# Substitutions in a minibinder against a DUF1499 protein

The target was a bacterial DUF1499 domain-containing protein.

Target sequence: MWFSGRIMYASFSLLLGFSIIGCTGNRPVDLGLKDGYLRPCPSSPNCVNSMVNEDEVHRIEPFRGVSLAELRELLQNEERVEIVTDHENYLHAEFTSLLMRFVDDVEFFSIAEEQVIHVRSASRLGSSDLGANRRRVEGLRTKLLGGK

Starting binder sequence: ADAEYLRALKEVVEAAATPDGRRRYDAIGRQFDEFERKFGAESDPAKRDQLLIDFMTEVRRLSEGNAPFDRYFLAMAAQLVALGYPAVRVFLQ

Every structure and effect on binding reported here was computed, not measured.

## Trial 1

For predicted binding, D2K with F39L was strongly beneficial, and this variant became the template, the best design so far. In binder helix 1, Lys2 packed against target Cys23, which Asp2 had only grazed. In helix 2, Leu39 retained the phenylalanine's contact with target Leu98, while elsewhere binder Val13 reached target Pro45. Neither substitution could be credited alone.

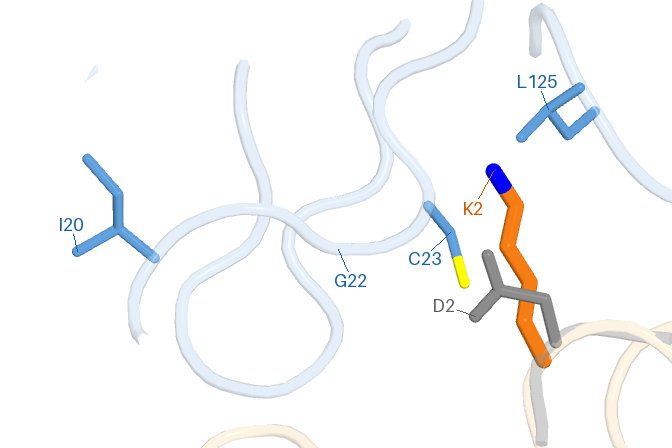
D2K near target Ile20, Gly22, Cys23 and Leu125, with the old side chain gray, the new one orange and target residues blue. Only one of the repeated predictions is pictured each time, with dashes for its possible hydrogen bonds; the text goes by what most predictions agree on, which may be fewer bonds.

## Trial 2

K2Q with E36D gave essentially no predicted change from the template, which was retained. Binder Gln2 still lay against target Cys23 and added hydrogen bonds to the Gly22 and Cys23 backbone. In helix 2, the shorter Asp36 preserved the salt bridge to target Arg80 and packing against Leu98, which may explain its tolerance.

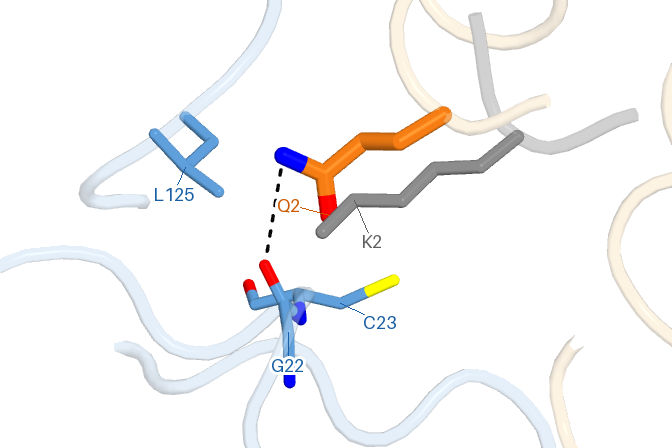
K2Q near target Gly22, Cys23 and Leu125.

## Trial 3

Y25L with I28L pushed predicted binding sharply downward and was discarded. In binder helix 2, both leucines packed against target Leu130, which Ile28 had scarcely reached. However, Leu25 lacked the hydroxyl for Tyr25's hydrogen bonds to target Ser128 and the Leu130 backbone, and nonpolar packing apparently did not compensate. The binder also lost its contact with target Pro45 and its salt bridge to Arg80.

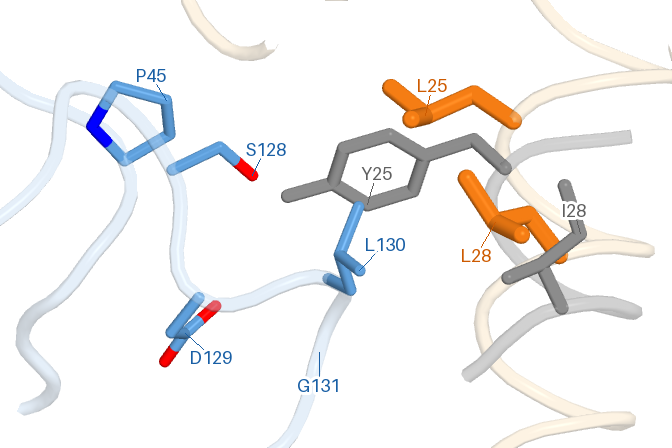
Y25L and I28L near target Ser128, Asp129 and Leu130.

## Trial 4

In the calculation, F55V with L83R appeared to compromise binding severely, so the template stood. Binder Phe55 in helix 3 and Leu83 in helix 4 had rested on target Leu99 and Met100, respectively. The variant could not be placed reliably. Shrinking one side chain and charging the other plausibly disrupted this hydrophobic patch.

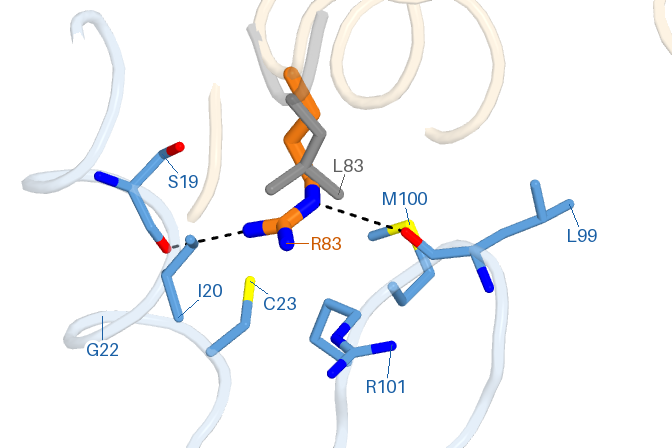
L83R near target Cys23, Leu99, Met100 and Arg101.

## Trial 5

For modelled binding, Y5V with Y85V was highly detrimental, and the pair was dropped. Binder Tyr5 in helix 1 had covered target Met100 and Phe102, and binder loop residue Tyr85 had met target Leu99. No dependable binding arrangement emerged, possibly because valine lacks the reach of an aromatic ring.

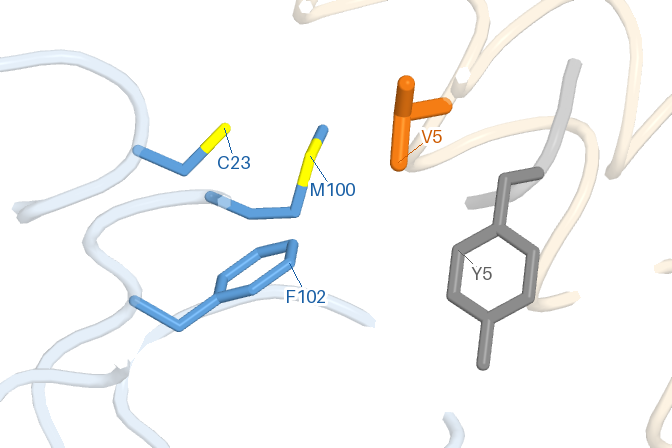
Y5V near target Cys23, Met100 and Phe102.

## Trial 6

K2E with R23E was a predicted regression from the template and was not kept. Binder Glu2 contacted target Cys23 as lysine had, and position 23 in helix 2 made no persistent target contact either way. The contacts did not explain the decline, although reversing both positive charges may have been electrostatically unfavorable.

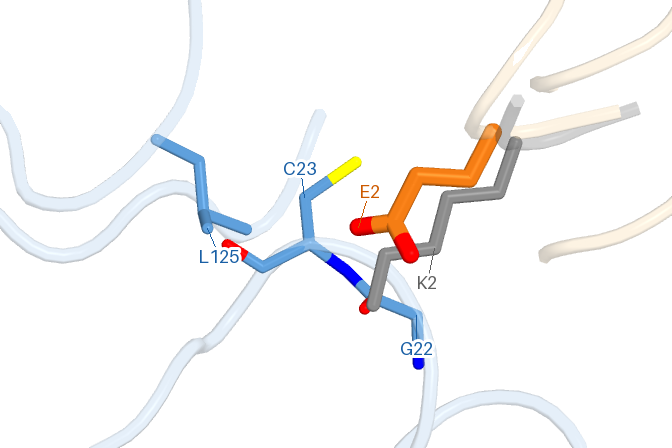
K2E near target Gly22, Cys23 and Leu125.

## Trial 7

F35T with L39M moved predicted binding upward, and both entered the template. In binder helix 2, Thr35 largely gave up the phenylalanine's contact with target Leu99, while Met39 engaged Leu99 instead of Leu98. Binder Glu36 gained packing against target Leu99 and a hydrogen bond to its backbone, and binder Phe32 reached target Met100. Removing a bulky ring may have let the helix settle against this target loop.

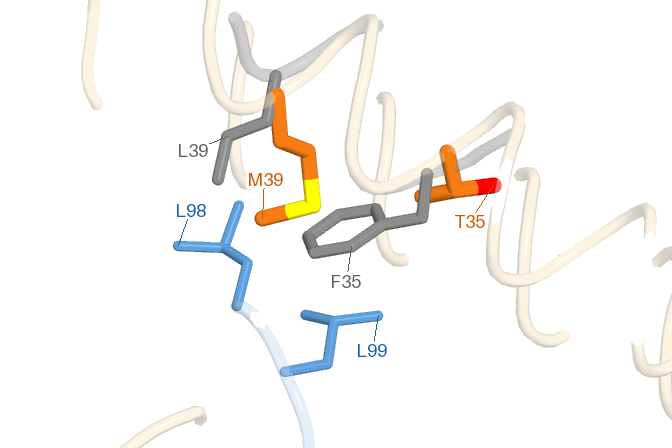
F35T and L39M near target Leu98 and Leu99.

## Trial 8

By computation, E36D with Y85K appeared neutral, leaving the template unchanged. Binder Asp36 kept the hydrogen bonds to the backbone of target Leu98 and Leu99 but packed only against Leu98. In the binder loop, Lys85 lost the tyrosine's contacts with both residues. New packing by binder Thr35 and Met39 may have offset these losses.

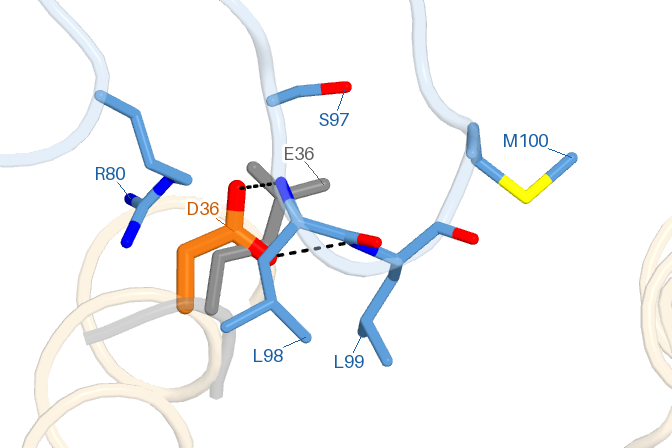
E36D near target Arg80, Ser97, Leu98 and Leu99.

## Trial 9

As far as predicted binding went, Y5F with K10T was neutral and was not adopted. In binder helix 1, Phe5 covered target Met100 and Phe102 as tyrosine had, suggesting that the ring mattered more than its hydroxyl. Binder Thr10 exchanged packing against target Ser127 for hydrogen bonds, while binder Leu9 lost contact with target Leu130.

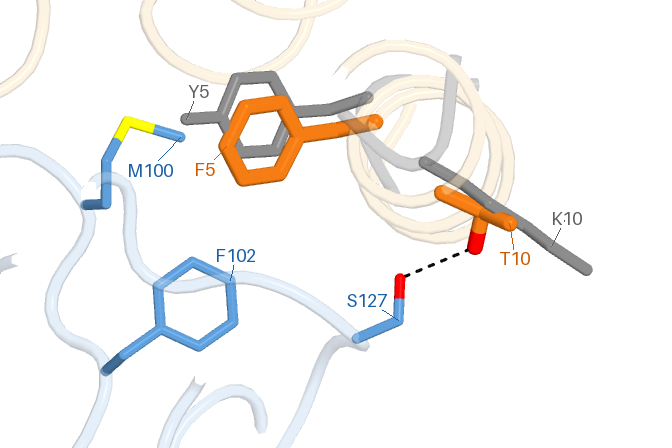
Y5F and K10T near target Met100, Phe102 and Ser127.

## Trial 10

L9Q with K10T produced little computed change, and the template remained. In binder helix 1, Gln9 traded leucine's contact with target Leu130 for packing against Ser128 and hydrogen bonds to the Ser127 and Ser128 backbone. Binder Thr10 again bonded to target Ser127. The new bonds may only have repaid the cost of removing polar groups from water.

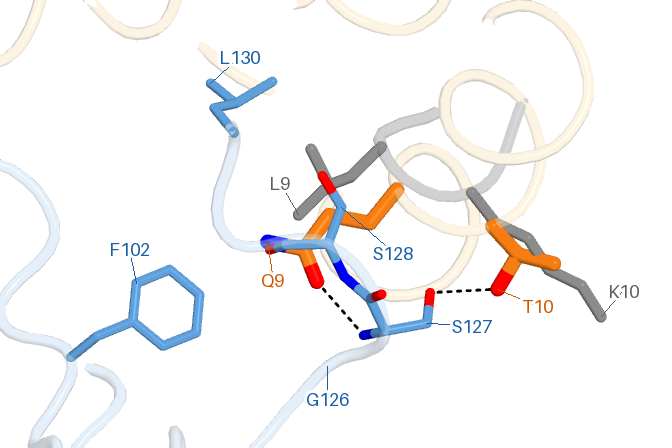
L9Q and K10T near target Ser127, Ser128 and Leu130.

## Trial 11

F32V with E36S drove predicted binding far downward and was rejected. In binder helix 2, Phe32 had spanned target Leu99, Met100 and Leu130, and Glu36 had hydrogen-bonded to the target backbone at Leu98 and Leu99. Val32 and Ser36 made only glancing contact, probably because both were too short to bridge the gap.

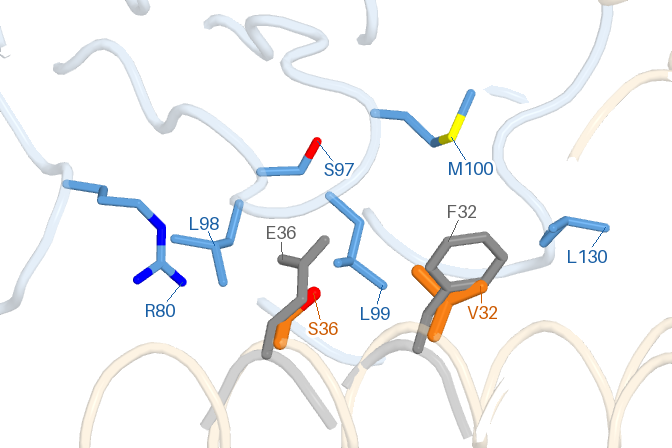
F32V and E36S near target Leu98, Leu99, Met100 and Leu130.

## Trial 12

In the model, L6V with Q79D appeared to weaken binding greatly, and neither was retained. In binder helix 1, Val6 only brushed target Phe102, against which leucine had packed. In helix 4, Asp79 still met target Met100 but put a charge beside that nonpolar side chain. Either change could have caused the loss.

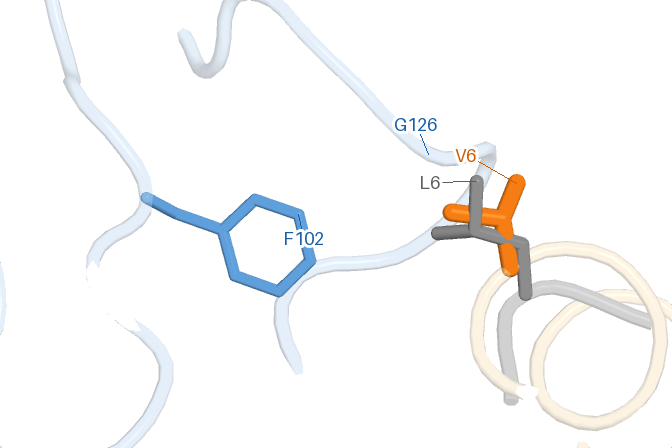
L6V near target Phe102 and Gly126.

## Trial 13

For expected binding, D33E with E36V was strongly detrimental, so the template was kept. In binder helix 2, Asp33 had formed a salt bridge with target Arg135, and Glu36 had bonded to the target backbone at Leu98 and Leu99. The variant's placement was uncertain. Because Glu33 preserved the charge whereas valine's side chain cannot hydrogen-bond, E36V seemed the likelier cause, though it was not isolated.

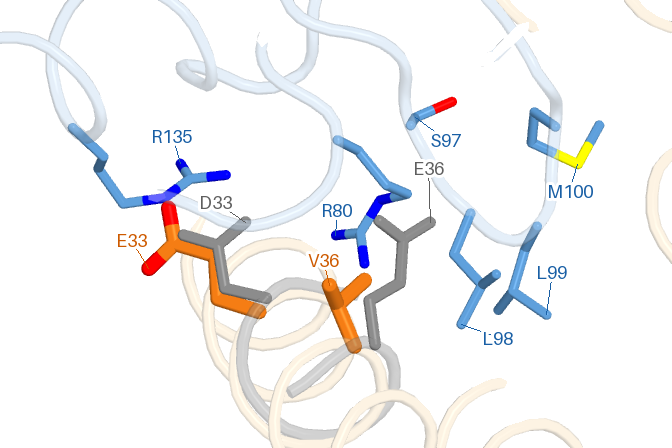
D33E and E36V laid onto the template's pose, near target Arg80, Leu98, Leu99 and Arg135.

## Trial 14

D33Y with L80E registered as roughly no predicted change and was not carried forward. In binder helix 2, Tyr33 kept packing against target Arg135 without the salt bridge, and the backbone hydrogen bond to that arginine passed from binder Gly29 to Asp26. In helix 4, Glu80 retained contact with target Met100 but not Leu99. The contacts did not fully explain this tolerance.

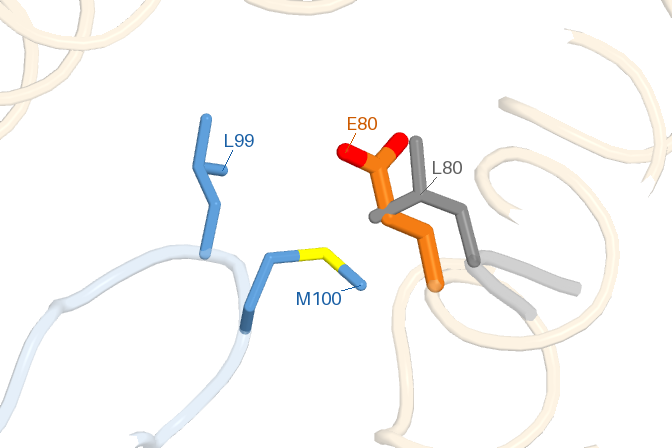
L80E near target Leu99 and Met100.

## Trial 15

V13G with M76L pushed computed binding upward, and both joined the template. In binder helix 1, Gly13 largely surrendered valine's contacts with target Pro45 and Ser128. In helix 4, Leu76 reached target Met100, whereas methionine had made no lasting contact.

The backbone of binder Leu9 gained a hydrogen bond to target Ser128. Binder Tyr25 exchanged its own bond to that serine for packing and bonded to the target Asp129 backbone. Glycine may have made room for this loop, but its effect could not be separated from the leucine's.

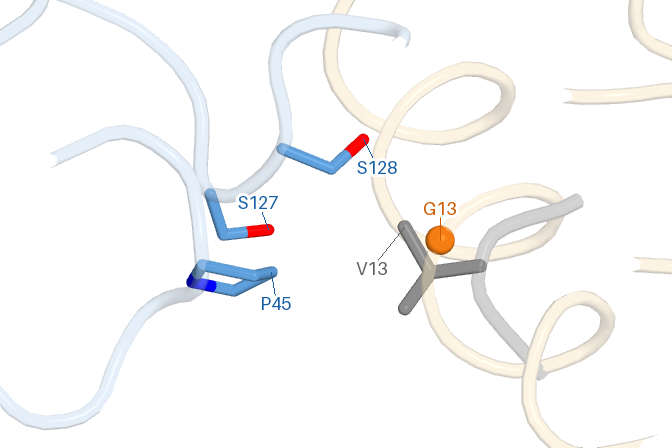
V13G near target Pro45, Ser127 and Ser128.

## Trial 16

According to the prediction, M39L with Y72F appeared neutral, and the template stood. Binder Leu39 added target Leu98 to methionine's contact with Leu99, while binder Phe32 and Leu52 lost their hold on target Leu99. Position 72 in helix 4 only skimmed target Leu130 with either ring, suggesting a peripheral role.

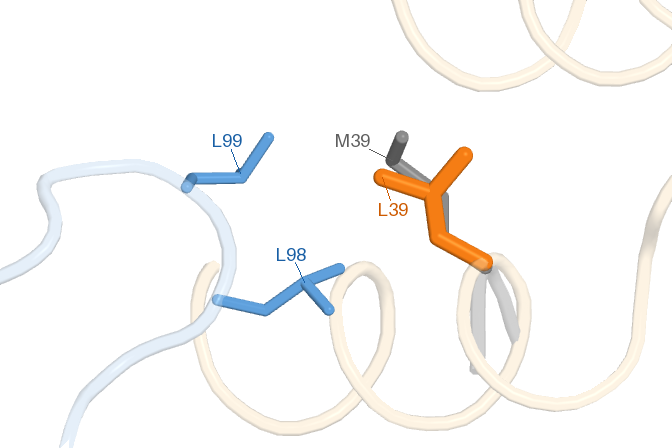
M39L near target Leu98 and Leu99.

## Trial 17

In terms of modelled binding, Y5F with Y72F was neutral and was set aside. Binder Phe5 preserved the packing against target Met100 and Phe102, binder Phe72 stayed marginal to target Leu130, and binder Phe32 lost contact with target Leu99. Neither tyrosine hydroxyl seemed necessary.

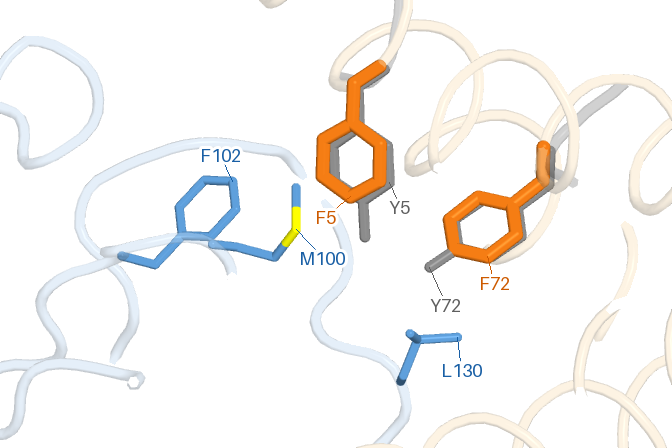
Y5F and Y72F near target Met100, Phe102 and Leu130.

## Trial 18

E36D with Q79F left predicted binding about level, and the template was retained. Binder Asp36 lost the salt bridge to target Arg80 and some packing but kept its bonds to the Leu98 and Leu99 backbone. In helix 4, Phe79 added target Phe102 to glutamine's contact with Met100, while binder Phe32 and Leu80 parted from target Leu99. Gains and losses may have cancelled.

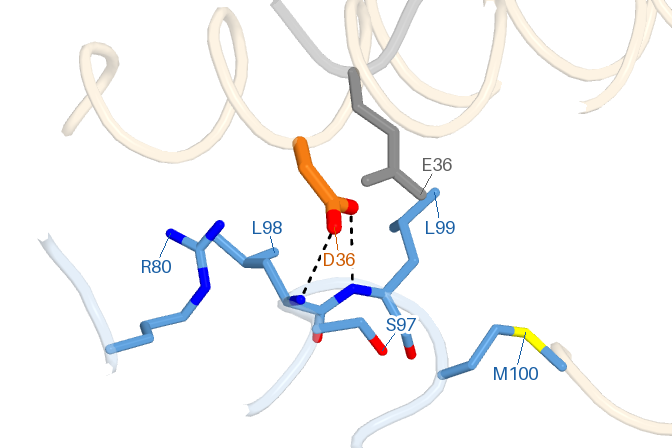
E36D near target Arg80, Leu98, Leu99 and Met100.

## Final design and target preferences

The highest-ranked design carried D2K, V13G, F35T, F39M and M76L and was predicted to bind far better than the start, with a confidently modelled interface.

Final binder sequence: AKAEYLRALKEVGEAAATPDGRRRYDAIGRQFDETERKMGAESDPAKRDQLLIDFMTEVRRLSEGNAPFDRYFLALAAQLVALGYPAVRVFLQ

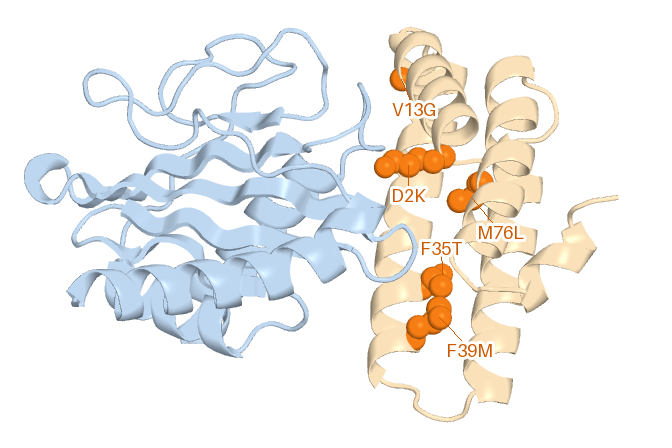
The final complex, with the target pale blue, the binder pale orange and side chains differing from the start as orange spheres.

The predictions favored broad hydrophobic coverage of target Leu99, Met100, Phe102 and Leu130. The binder supplied this through aromatic rings at positions 5, 32 and 55 and leucines at 6, 76 and 83. The favored polar contacts were largely to target loop backbone: binder Tyr25 bonded to target Asp129 and Leu130, and either glutamate or aspartate at binder position 36 bonded to target Leu98 and Leu99.

Smaller side chains at binder positions 13 and 35, lysine at 2 and leucine or methionine at 39 accompanied predicted gains, while positions 9, 10, 33, 72, 80 and 85 each tolerated a replacement. Additional hydrogen bonds did not reliably help.

The predictions disfavored variants with valine at binder position 5, 6, 32 or 55, leucine at 25, no carboxylate at 36, an acid at 2 or 79, or arginine at 83. Because substitutions were always paired, these individual preferences remained inferences.